# Designing a minibinder for a bacterial HEPN domain-containing protein

This site on a bacterial HEPN domain-containing protein mixes charged side chains with exposed aliphatic and aromatic ones, beside a polar loop. A binder must cover the greasy surfaces while compensating the polar groups for any water they lose.

The target sequence is: MKLSEEERNLVVVHRLQKAKDTLREAKGNIDLGYWHTAANRLYYACYYATSALLIKYEHSPQTHSGVIGLFGEHFVSKGIVSKEAGKLYRKLFELRQTGDYNDWINIEAADIQPLVIPAEEYICLLEKLILTKPIPTSPIP

The starting minibinder, 63 residues long, is: SLKEEIAALIKEFYILAKKLGIKEDEADEIIKDIFERYSGEDGLEHIIDALEEIIIVLKYRLQ

Co-folded model of the target and the binder:
């Protein structure tokens, strides 16, 4: 289904809200000590923000690996976001994969707690990029 | 359950599609494509996301 610019922006705003809501879920699971669930929710919080950015720039990611690739190609490698942001997203994806598919590997507070503030800053950064959609030659914070 | 939520979203989708004059076979194709796209990893949560987004768009078109 082809979306107008206005309709695309509605989808983008909806995904940004899901990112913020999912971050709150992650923090709640951290408070309860549910580390595997927290890893999943923290990843999905950043996933919703990253996919919102990609949709804003008219990309159609089909898979989680597609999100990684498009984000890397169009934002990280072009210097619009830092290499550290790209590393954080891939680290969250890897941690979520461990929690979902490697039940014998235990995720603990030390694995998750250091990622909370970076993930929050990541979502804030992407929201600013979405709301200010920079001119391609002037990617200034 | 996630399956119950999906059923409710599909029902709402068909109501909105009918109001917009979208033919039943076109609406069926949209649903089919969503389920095929997200038949794998994290399927049910992604299906819900896709249905919510389409419903948002259809409600906007009805205004």
């Amino acid at each position: 289904m082809k979306l107008s610019e206005e309709e695309r922006n509605l989808v983008v705003v909806h995904r940004l809200q899901k990112a913020k809501d999912t971050l709150r879920e992650a923090k709640g699971n951290i408070d309860l000590g549910y580390w595997h669930t927290a890893a999943n929710r923290l990843y999905y919080a950043c996933y919703y923000a990253t996919s919102a950015l990609l949709i804003k720039y008219e990309h159609s990611p089909q898979t989680h690996s597609g999100v990684i690739g498009l984000f890397g190609e169009h934002f990280v490698s072009k210097g619009i976001v830092s290499k550290e942001a790209g590393k954080l997203y891939r680290k969250l994806f890897e941690l979520r994969q461990t929690g979902d598919y490697n039940d014998w590997i235990n995720i603990e507070a030390a694995d998750i707690q250091p990622l909370v503030i970076p993930a929050e800053e990541y979502i804030c950064l992407l929201e600013k990029l979405i709301l200010t959609k920079p001119i391609p030659t002037s990617p200034i914070p | 359950s996630l399956k119950e939520e999906i059923a409710a979203l599909i029902k709402e989708f068909y109501i909105l599609a009918k109001k917009l004059g979208i033919k039943e076979d076109e609406a069926d194709e949209i649903i089919k494509d969503i389920f095929e796209r997200y038949s794998g990893e994290d399927g049910l949560e992604h299906i819900i996301d896709a249905l919510e987004e389409i419903i948002i768009v259809l409600k906007y078109r009805l205004q």

Every complex described here is a computer model, and every binding outcome is predicted from such models rather than measured. Each design is built from and compared with the reference, the best design so far, initially the starting sequence. Residues belong to the binder unless labelled as the target's.

1. Q: This design puts tyrosine in place of Arg37 on helix 2, and aspartate in place of Glu53 and valine in place of Ile56 on helix 3. Arg37 touches target Gln62, Glu53 target Val11 and Arg15, and Ile56 target Leu10 and His14. True or false: it binds about as well as the reference? A: True, by prediction, so the reference stands. Tyr37 hydrogen-bonds to the backbone of target Ser60. Asp53 keeps the salt bridge to target Arg15 and Val56 keeps both neighbours, suggesting that shorter side chains reach far enough.

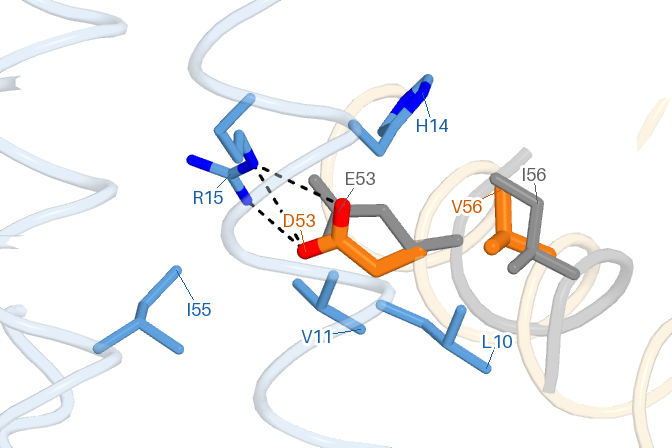
Aspartate in place of Glu53 and valine in place of Ile56, with old side chains gray, new ones orange, and target residues including Leu10, Val11, His14 and Arg15 blue. Dashes in these pictures mark polar contacts in a single prediction; the description keeps to bonds found in a majority of the models.

2. Q: Glu45, on helix 3, pairs with target Arg41 and hydrogen-bonds to target Tyr48. Can I order glutamine in place of Glu45, plus the same Asp53 and Val56 mutations, without losing binding? A: Yes, predicted binding improves, and all three mutations enter the reference. Gln45 gives up the salt bridge but keeps the hydrogen bond and rests against target Tyr44. A neutral amide may suit these aromatic neighbours, though design 1 also differs at position 37 and so does not isolate it.

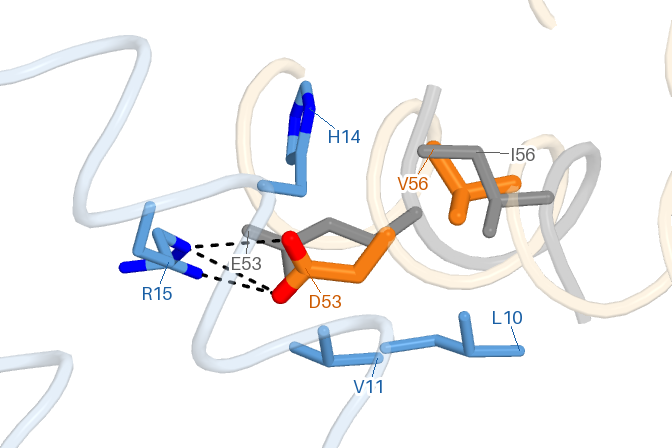
Aspartate in place of Glu53 and valine in place of Ile56, beside target Leu10, Val11, His14 and Arg15.

3. Q: On helix 3, His46 hydrogen-bonds to target Tyr47 and touches target His64, while Tyr60 hydrogen-bonds to target Glu6 and covers target Glu7 and Leu10. How would you describe the impact of leucine in place of His46 and isoleucine in place of Tyr60? A: Negative, the prediction says, so neither is kept. Leu46 touches target Tyr47 and Thr63, and Ile60 only target Leu10. Losing the tyrosine's broad ring and hydroxyl is a plausible cost, but either mutation could be responsible.

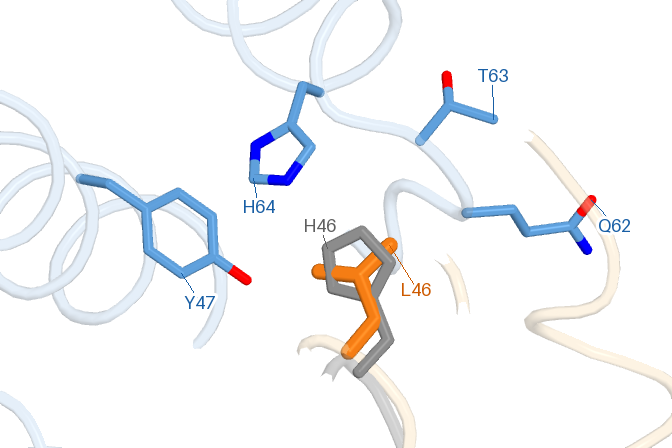
Leucine in place of His46, beside target Tyr47, Gln62, Thr63 and His64.

4. Q: On helix 3, Asp49 pairs with target Lys18 and hydrogen-bonds to target Tyr48, and Leu58 rests on target Met1. Could you help me understand how leucine in place of Asp49 and phenylalanine in place of Leu58 affect recognition? A: Predicted recognition suffers, and the reference stays. Leu49 lies against target Arg15, Lys18 and Tyr48 without either polar bond, while Phe58 only grazes target Met1. Covering two positive groups without a countercharge is probably unfavorable, and the looser contact at 58 may add to that.

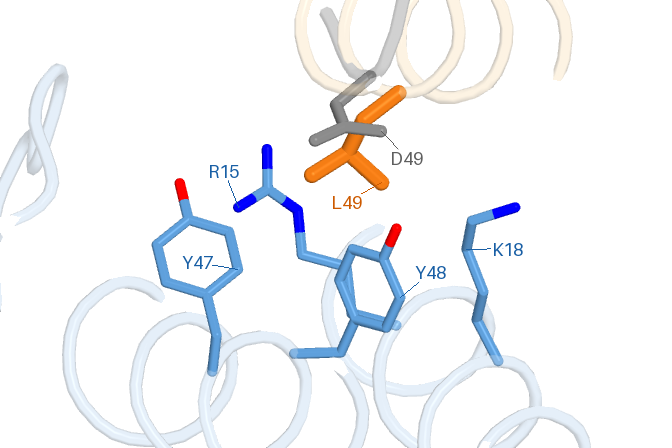
Leucine in place of Asp49, beside target Arg15, Lys18, Tyr47 and Tyr48.

5. Q: Helix 3 receives aspartate in place of Ala50, phenylalanine in place of Ile54 and tyrosine in place of Val57. Ala50 skims target Arg15, Ile54 touches target Met1, and Val57 sits against target Met1, Leu3 and Glu7. True or false: binding is about unchanged? A: False; predicted binding is far worse, and the design is dropped. The binder cannot be placed reliably, so there are no new contacts to interpret. Two large rings might crowd the target's N-terminus, but that is conjecture.

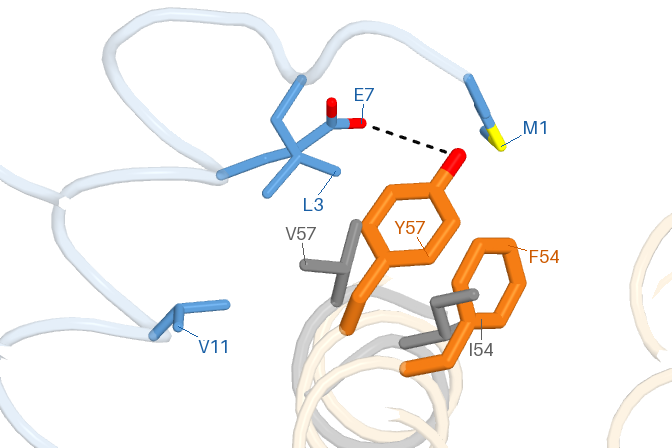
Tyrosine in place of Val57 and phenylalanine in place of Ile54, with target Met1, Leu3, Glu7 and Val11.

6. Q: Val56 touches target Leu10 and His14. Arg61, near the end of helix 3, pairs with target Glu7 and hydrogen-bonds to the backbone of target Lys2. Can I safely order isoleucine in place of Val56 and histidine in place of Arg61? A: No, binding is expected to drop, so the reference holds. Ile56 touches only target His14. His61 hydrogen-bonds to target Glu7 but loses the salt bridge and backbone bond, probably because histidine is shorter and mostly uncharged. Both mutations may contribute.

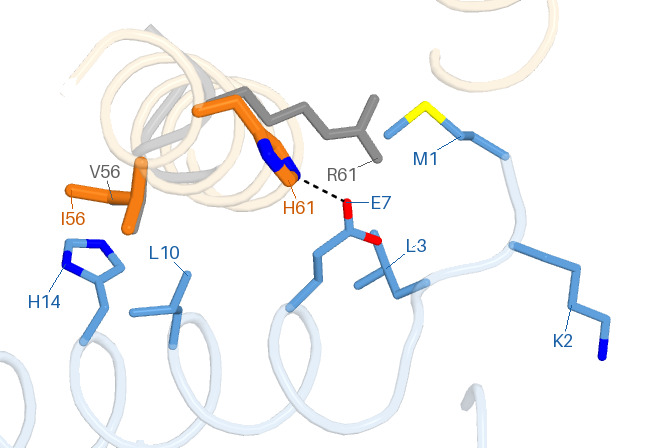
Histidine in place of Arg61 and isoleucine in place of Val56, near target Lys2, Glu7, Leu10 and His14.

7. Q: Asp33, on helix 2, has no lasting target contact, while His46 meets target Tyr47 and His64. What is the impact of glutamate in place of Asp33 and methionine in place of His46? A: Most likely positive, by prediction, and both join the reference. Met46 nestles among target Tyr47, Gln62, Thr63 and His64, Glu33 brushes target Met1, and Arg37 gains a bond to the backbone of target Ser60. Flexible methionine may fit this recess better than a rigid ring or branched leucine, though its effect is not isolated.

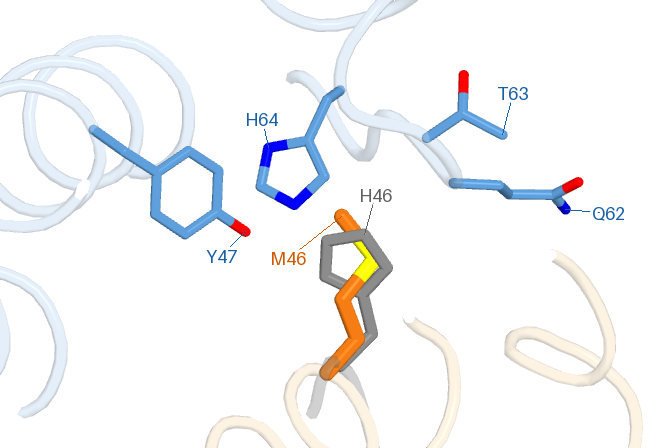
Methionine in place of His46, beside target Tyr47, Gln62, Thr63 and His64.

8. Q: Lys19, on helix 1, lies off the interface. Arg37 touches target Ser60 and Gln62, bonding to the serine's backbone. I wonder how glutamate in place of Lys19 and tyrosine in place of Arg37 affect recognition. A: Modelled recognition looks essentially the same, and neither is adopted. Glu19 finds no partner. Tyr37 reproduces the arginine's contacts and bonds through its own backbone to target Gln62, while Met46 loses target Tyr47. These small changes may cancel.

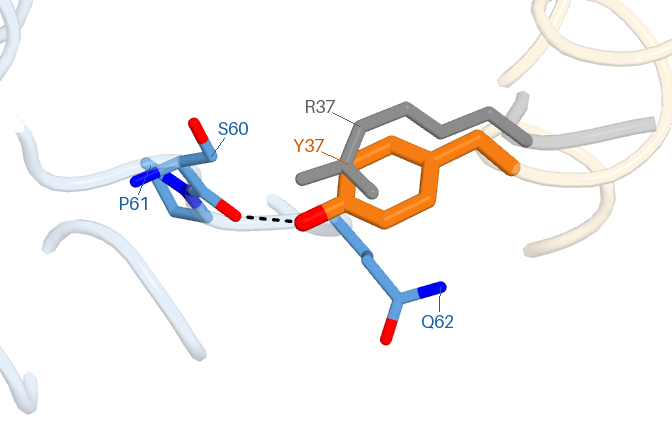
Tyrosine in place of Arg37, beside target Ser60, Pro61 and Gln62.

9. Q: Take proline in place of Lys23, a loop residue off the interface, with tyrosine in place of Arg37, beside target Ser60 and Gln62. True or false: this design and the reference bind about equally? A: True, as computed, so the reference remains. Pro23 does not engage the target. Tyr37 repeats its design 8 contacts and adds a second hydrogen bond to target Ser60, while Met46 again leaves target Tyr47. The extra bond may merely replace one to water.

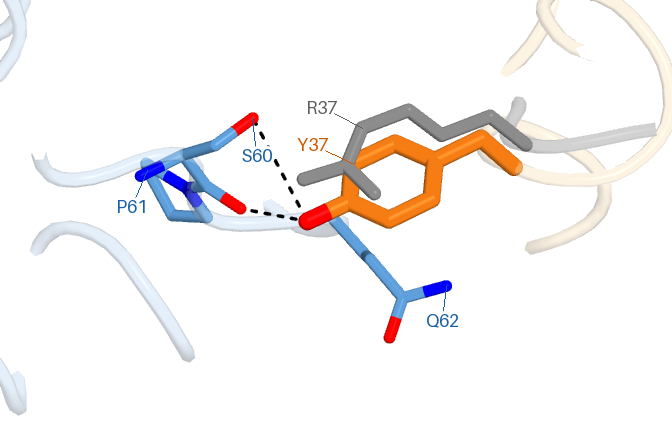
Tyrosine in place of Arg37, with the target loop of Ser60, Pro61 and Gln62.

10. Q: Asp25, on helix 2, has no regular target partner, and Arg37 lies along the target loop. Can I order glutamate in place of Asp25 and tyrosine in place of Arg37 without losing binding? A: Yes, predicted binding holds steady, though the reference is unchanged. Glu25 stays off the interface and Tyr37 holds target Ser60 and Gln62. Gln45 loses its bond to target Tyr48 and Met46 its contact with target Tyr47, losses that seem minor or offset.

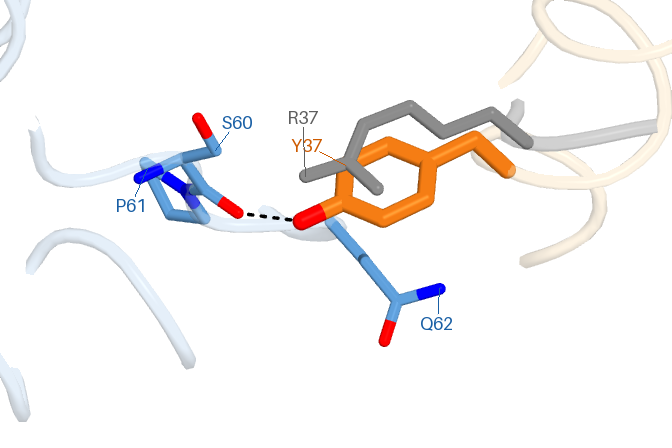
Tyrosine in place of Arg37, near target Ser60, Pro61 and Gln62.

11. Q: Tyr38, in the loop after helix 2, leans on target Gln62, and Val56 on target Leu10 and His14. How would you rate the impact of asparagine in place of both Tyr38 and Val56? A: Strongly negative in the prediction, so both are discarded. Each asparagine scarcely reaches those partners, Arg37 lets go of target Ser60, and Met46 of target Tyr47. Small polar amides probably cannot replace the nonpolar surface removed, though the cost cannot be divided between the sites.

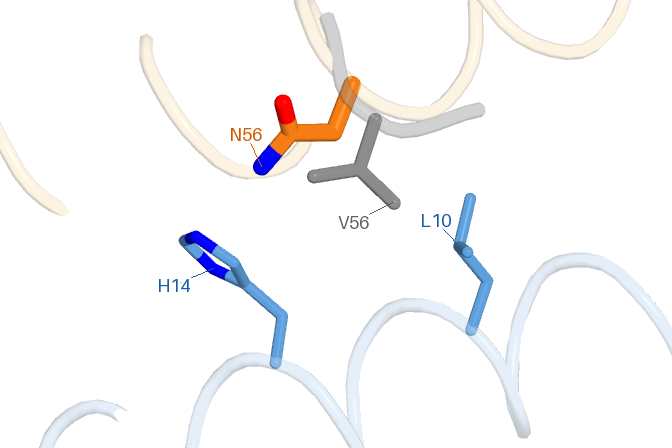
Asparagine in place of Val56, beside target Leu10 and His14.

12. Q: Met46 fills the recess by target Tyr47 and His64, and Asp53 meets target Val11 and Arg15. Could you explain what histidine in place of Met46 and glutamate in place of Asp53 do to recognition? A: Predicted recognition suffers greatly, and the reference stands. His46 hydrogen-bonds to target Tyr47 and His64 but misses target Gln62 and Thr63. Glu53 keeps the salt bridge, and Ile30 loses target Met1. Reduced packing against the loop may matter, but the contacts do not fully explain so large a fall.

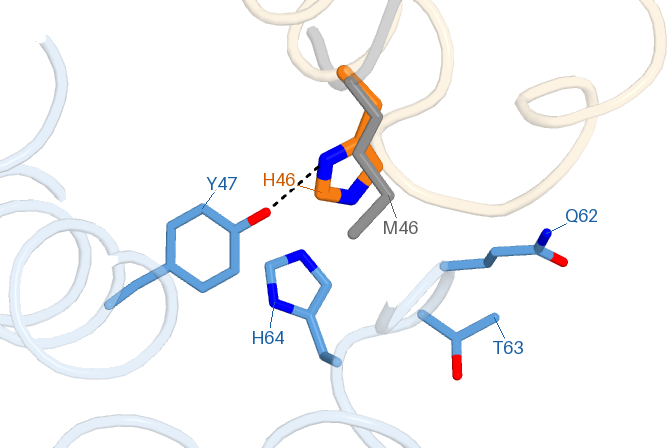
Histidine in place of Met46, beside target Tyr47, Gln62, Thr63 and His64.

13. Q: This design has glycine in place of Ser1, off the interface, tyrosine in place of Arg37, on the target loop, and asparagine in place of Met46, in the neighbouring recess. True or false: it binds about as well as the reference? A: False; it is predicted to bind worse and is set aside. Gly1 makes no contact, Tyr37 still meets target Ser60 and Gln62, and Asn46 only hydrogen-bonds to target His64. Since other designs tolerate Tyr37, lost packing at 46 is the likeliest cause.

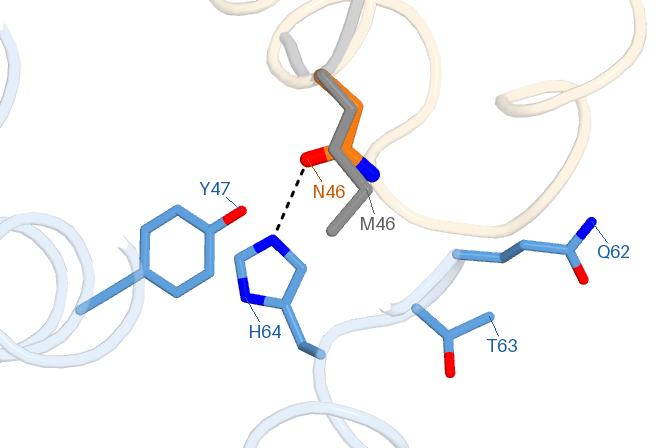
Asparagine in place of Met46, beside target Tyr47, Gln62, Thr63 and His64.

14. Q: Glu33 grazes target Met1, Glu52 on helix 3 pairs with target Lys18, and Val57 touches target Met1, Leu3 and Glu7. Can I safely order aspartate in place of both Glu33 and Glu52, with arginine in place of Val57? A: No, predicted binding drops sharply, and none is kept. Asp33 has no partner and Asp52 retains the salt bridge. Arg57 bonds to target Glu7 and the backbone of target Lys2, but also lies against target Leu3 and Val11, while Tyr60 loses target Glu7. A bulky charged group may fit poorly there, though the shortened acids could contribute.

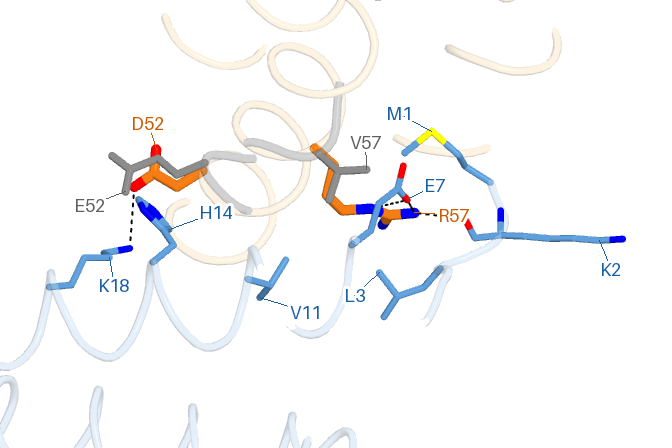
Arginine in place of Val57 and aspartate in place of Glu52, near target Lys2, Leu3, Glu7, Val11 and Lys18.

15. Q: Glu24, on helix 2, is off the interface, and Arg37 contacts target Ser60 and Gln62. I wonder what glutamine in place of Glu24 and tyrosine in place of Arg37 mean for recognition. A: It is predicted to be essentially the same, so the reference stays. Gln24 forms no stable contact, and Tyr37 repeats its design 8 contacts. Arginine and tyrosine appear interchangeable here, perhaps because both combine a long body with a hydrogen-bond donor.

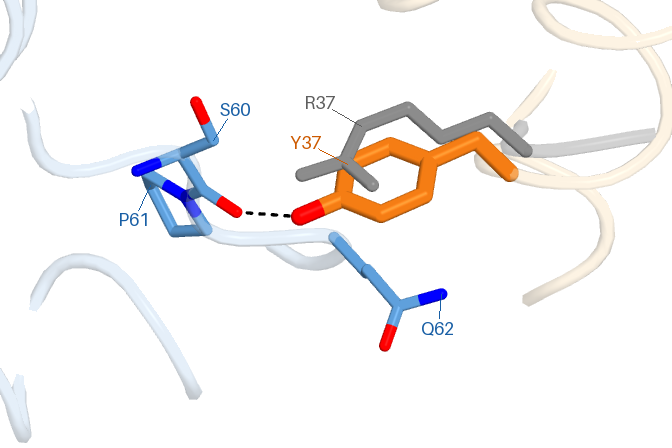
Tyrosine in place of Arg37, alongside target Ser60, Pro61 and Gln62.

16. Q: Arg37 holds target Ser60 and Gln62, and Val56 covers target Leu10 and His14. How would you describe the impact of glutamine in place of Arg37 and lysine in place of Val56? A: Strongly negative, as modelled, and neither is carried forward. Gln37 hardly reaches the loop, and Met46 loses target Tyr47. Lys56 keeps both neighbours but brings a charge beside a leucine. Short reach at 37, the cost of stripping water from lysine, or both may explain the result.

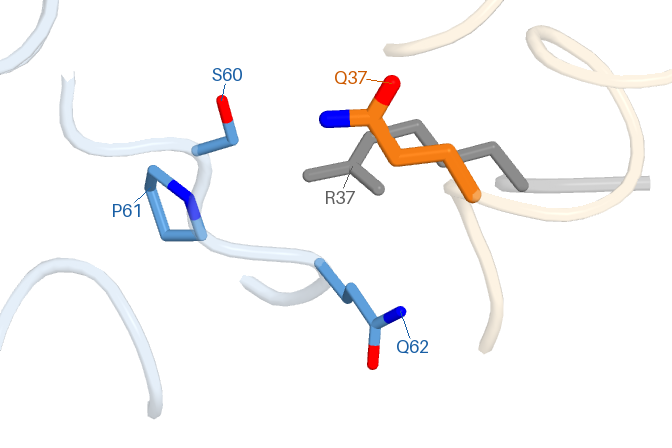
Glutamine in place of Arg37, beside target Ser60, Pro61 and Gln62.

The best overall is design 7, predicted to bind far better than the start, with a confidently modelled interface. Its mutations are Glu33, Gln45, Met46, Asp53 and Val56.

Its sequence is: SLKEEIAALIKEFYILAKKLGIKEDEADEIIKEIFERYSGEDGLQMIIDALEDIIVVLKYRLQ

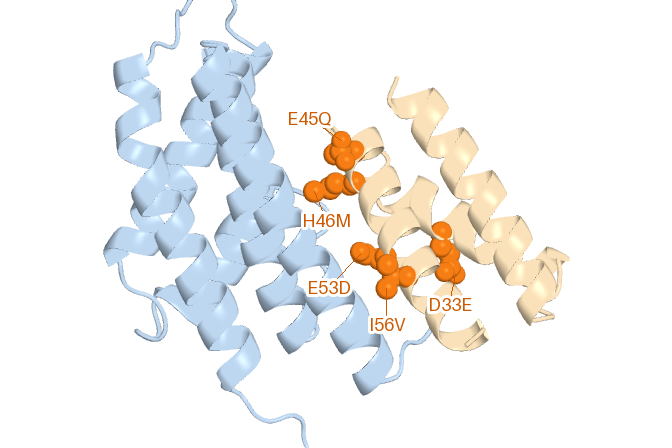
The whole final complex, with the target pale blue, the binder pale orange, and side chains that differ from the start as orange spheres.

The predictions favor an interface carried by helix 3, although every mutation comes with others, so single-position preferences are inferences. At one end, they favor neutral glutamine at 45 against target Tyr44 and Tyr48, and flexible methionine at 46 between target Tyr47 and the loop. In the middle, acids at 49, 52 and 53 answer target Lys18 and Arg15. Farther along, aliphatic side chains at 54, 56, 57 and 58 cover target Met1, Leu3 and Leu10, while Tyr60 and Arg61 engage target Glu6 and Glu7. Outside that helix, Asp42 pairs with target Arg96, and Tyr38 meets the loop alongside either arginine or tyrosine at 37.

The predictions disfavor designs with histidine, leucine or asparagine at 46, leucine at 49, aromatic bulk at 54 and 57, polar or charged side chains at 56 or 57, or shorter ones at 37, 38, 60 and 61. Extra hydrogen bonds and mutations away from the interface give little sign of improving predicted binding by themselves.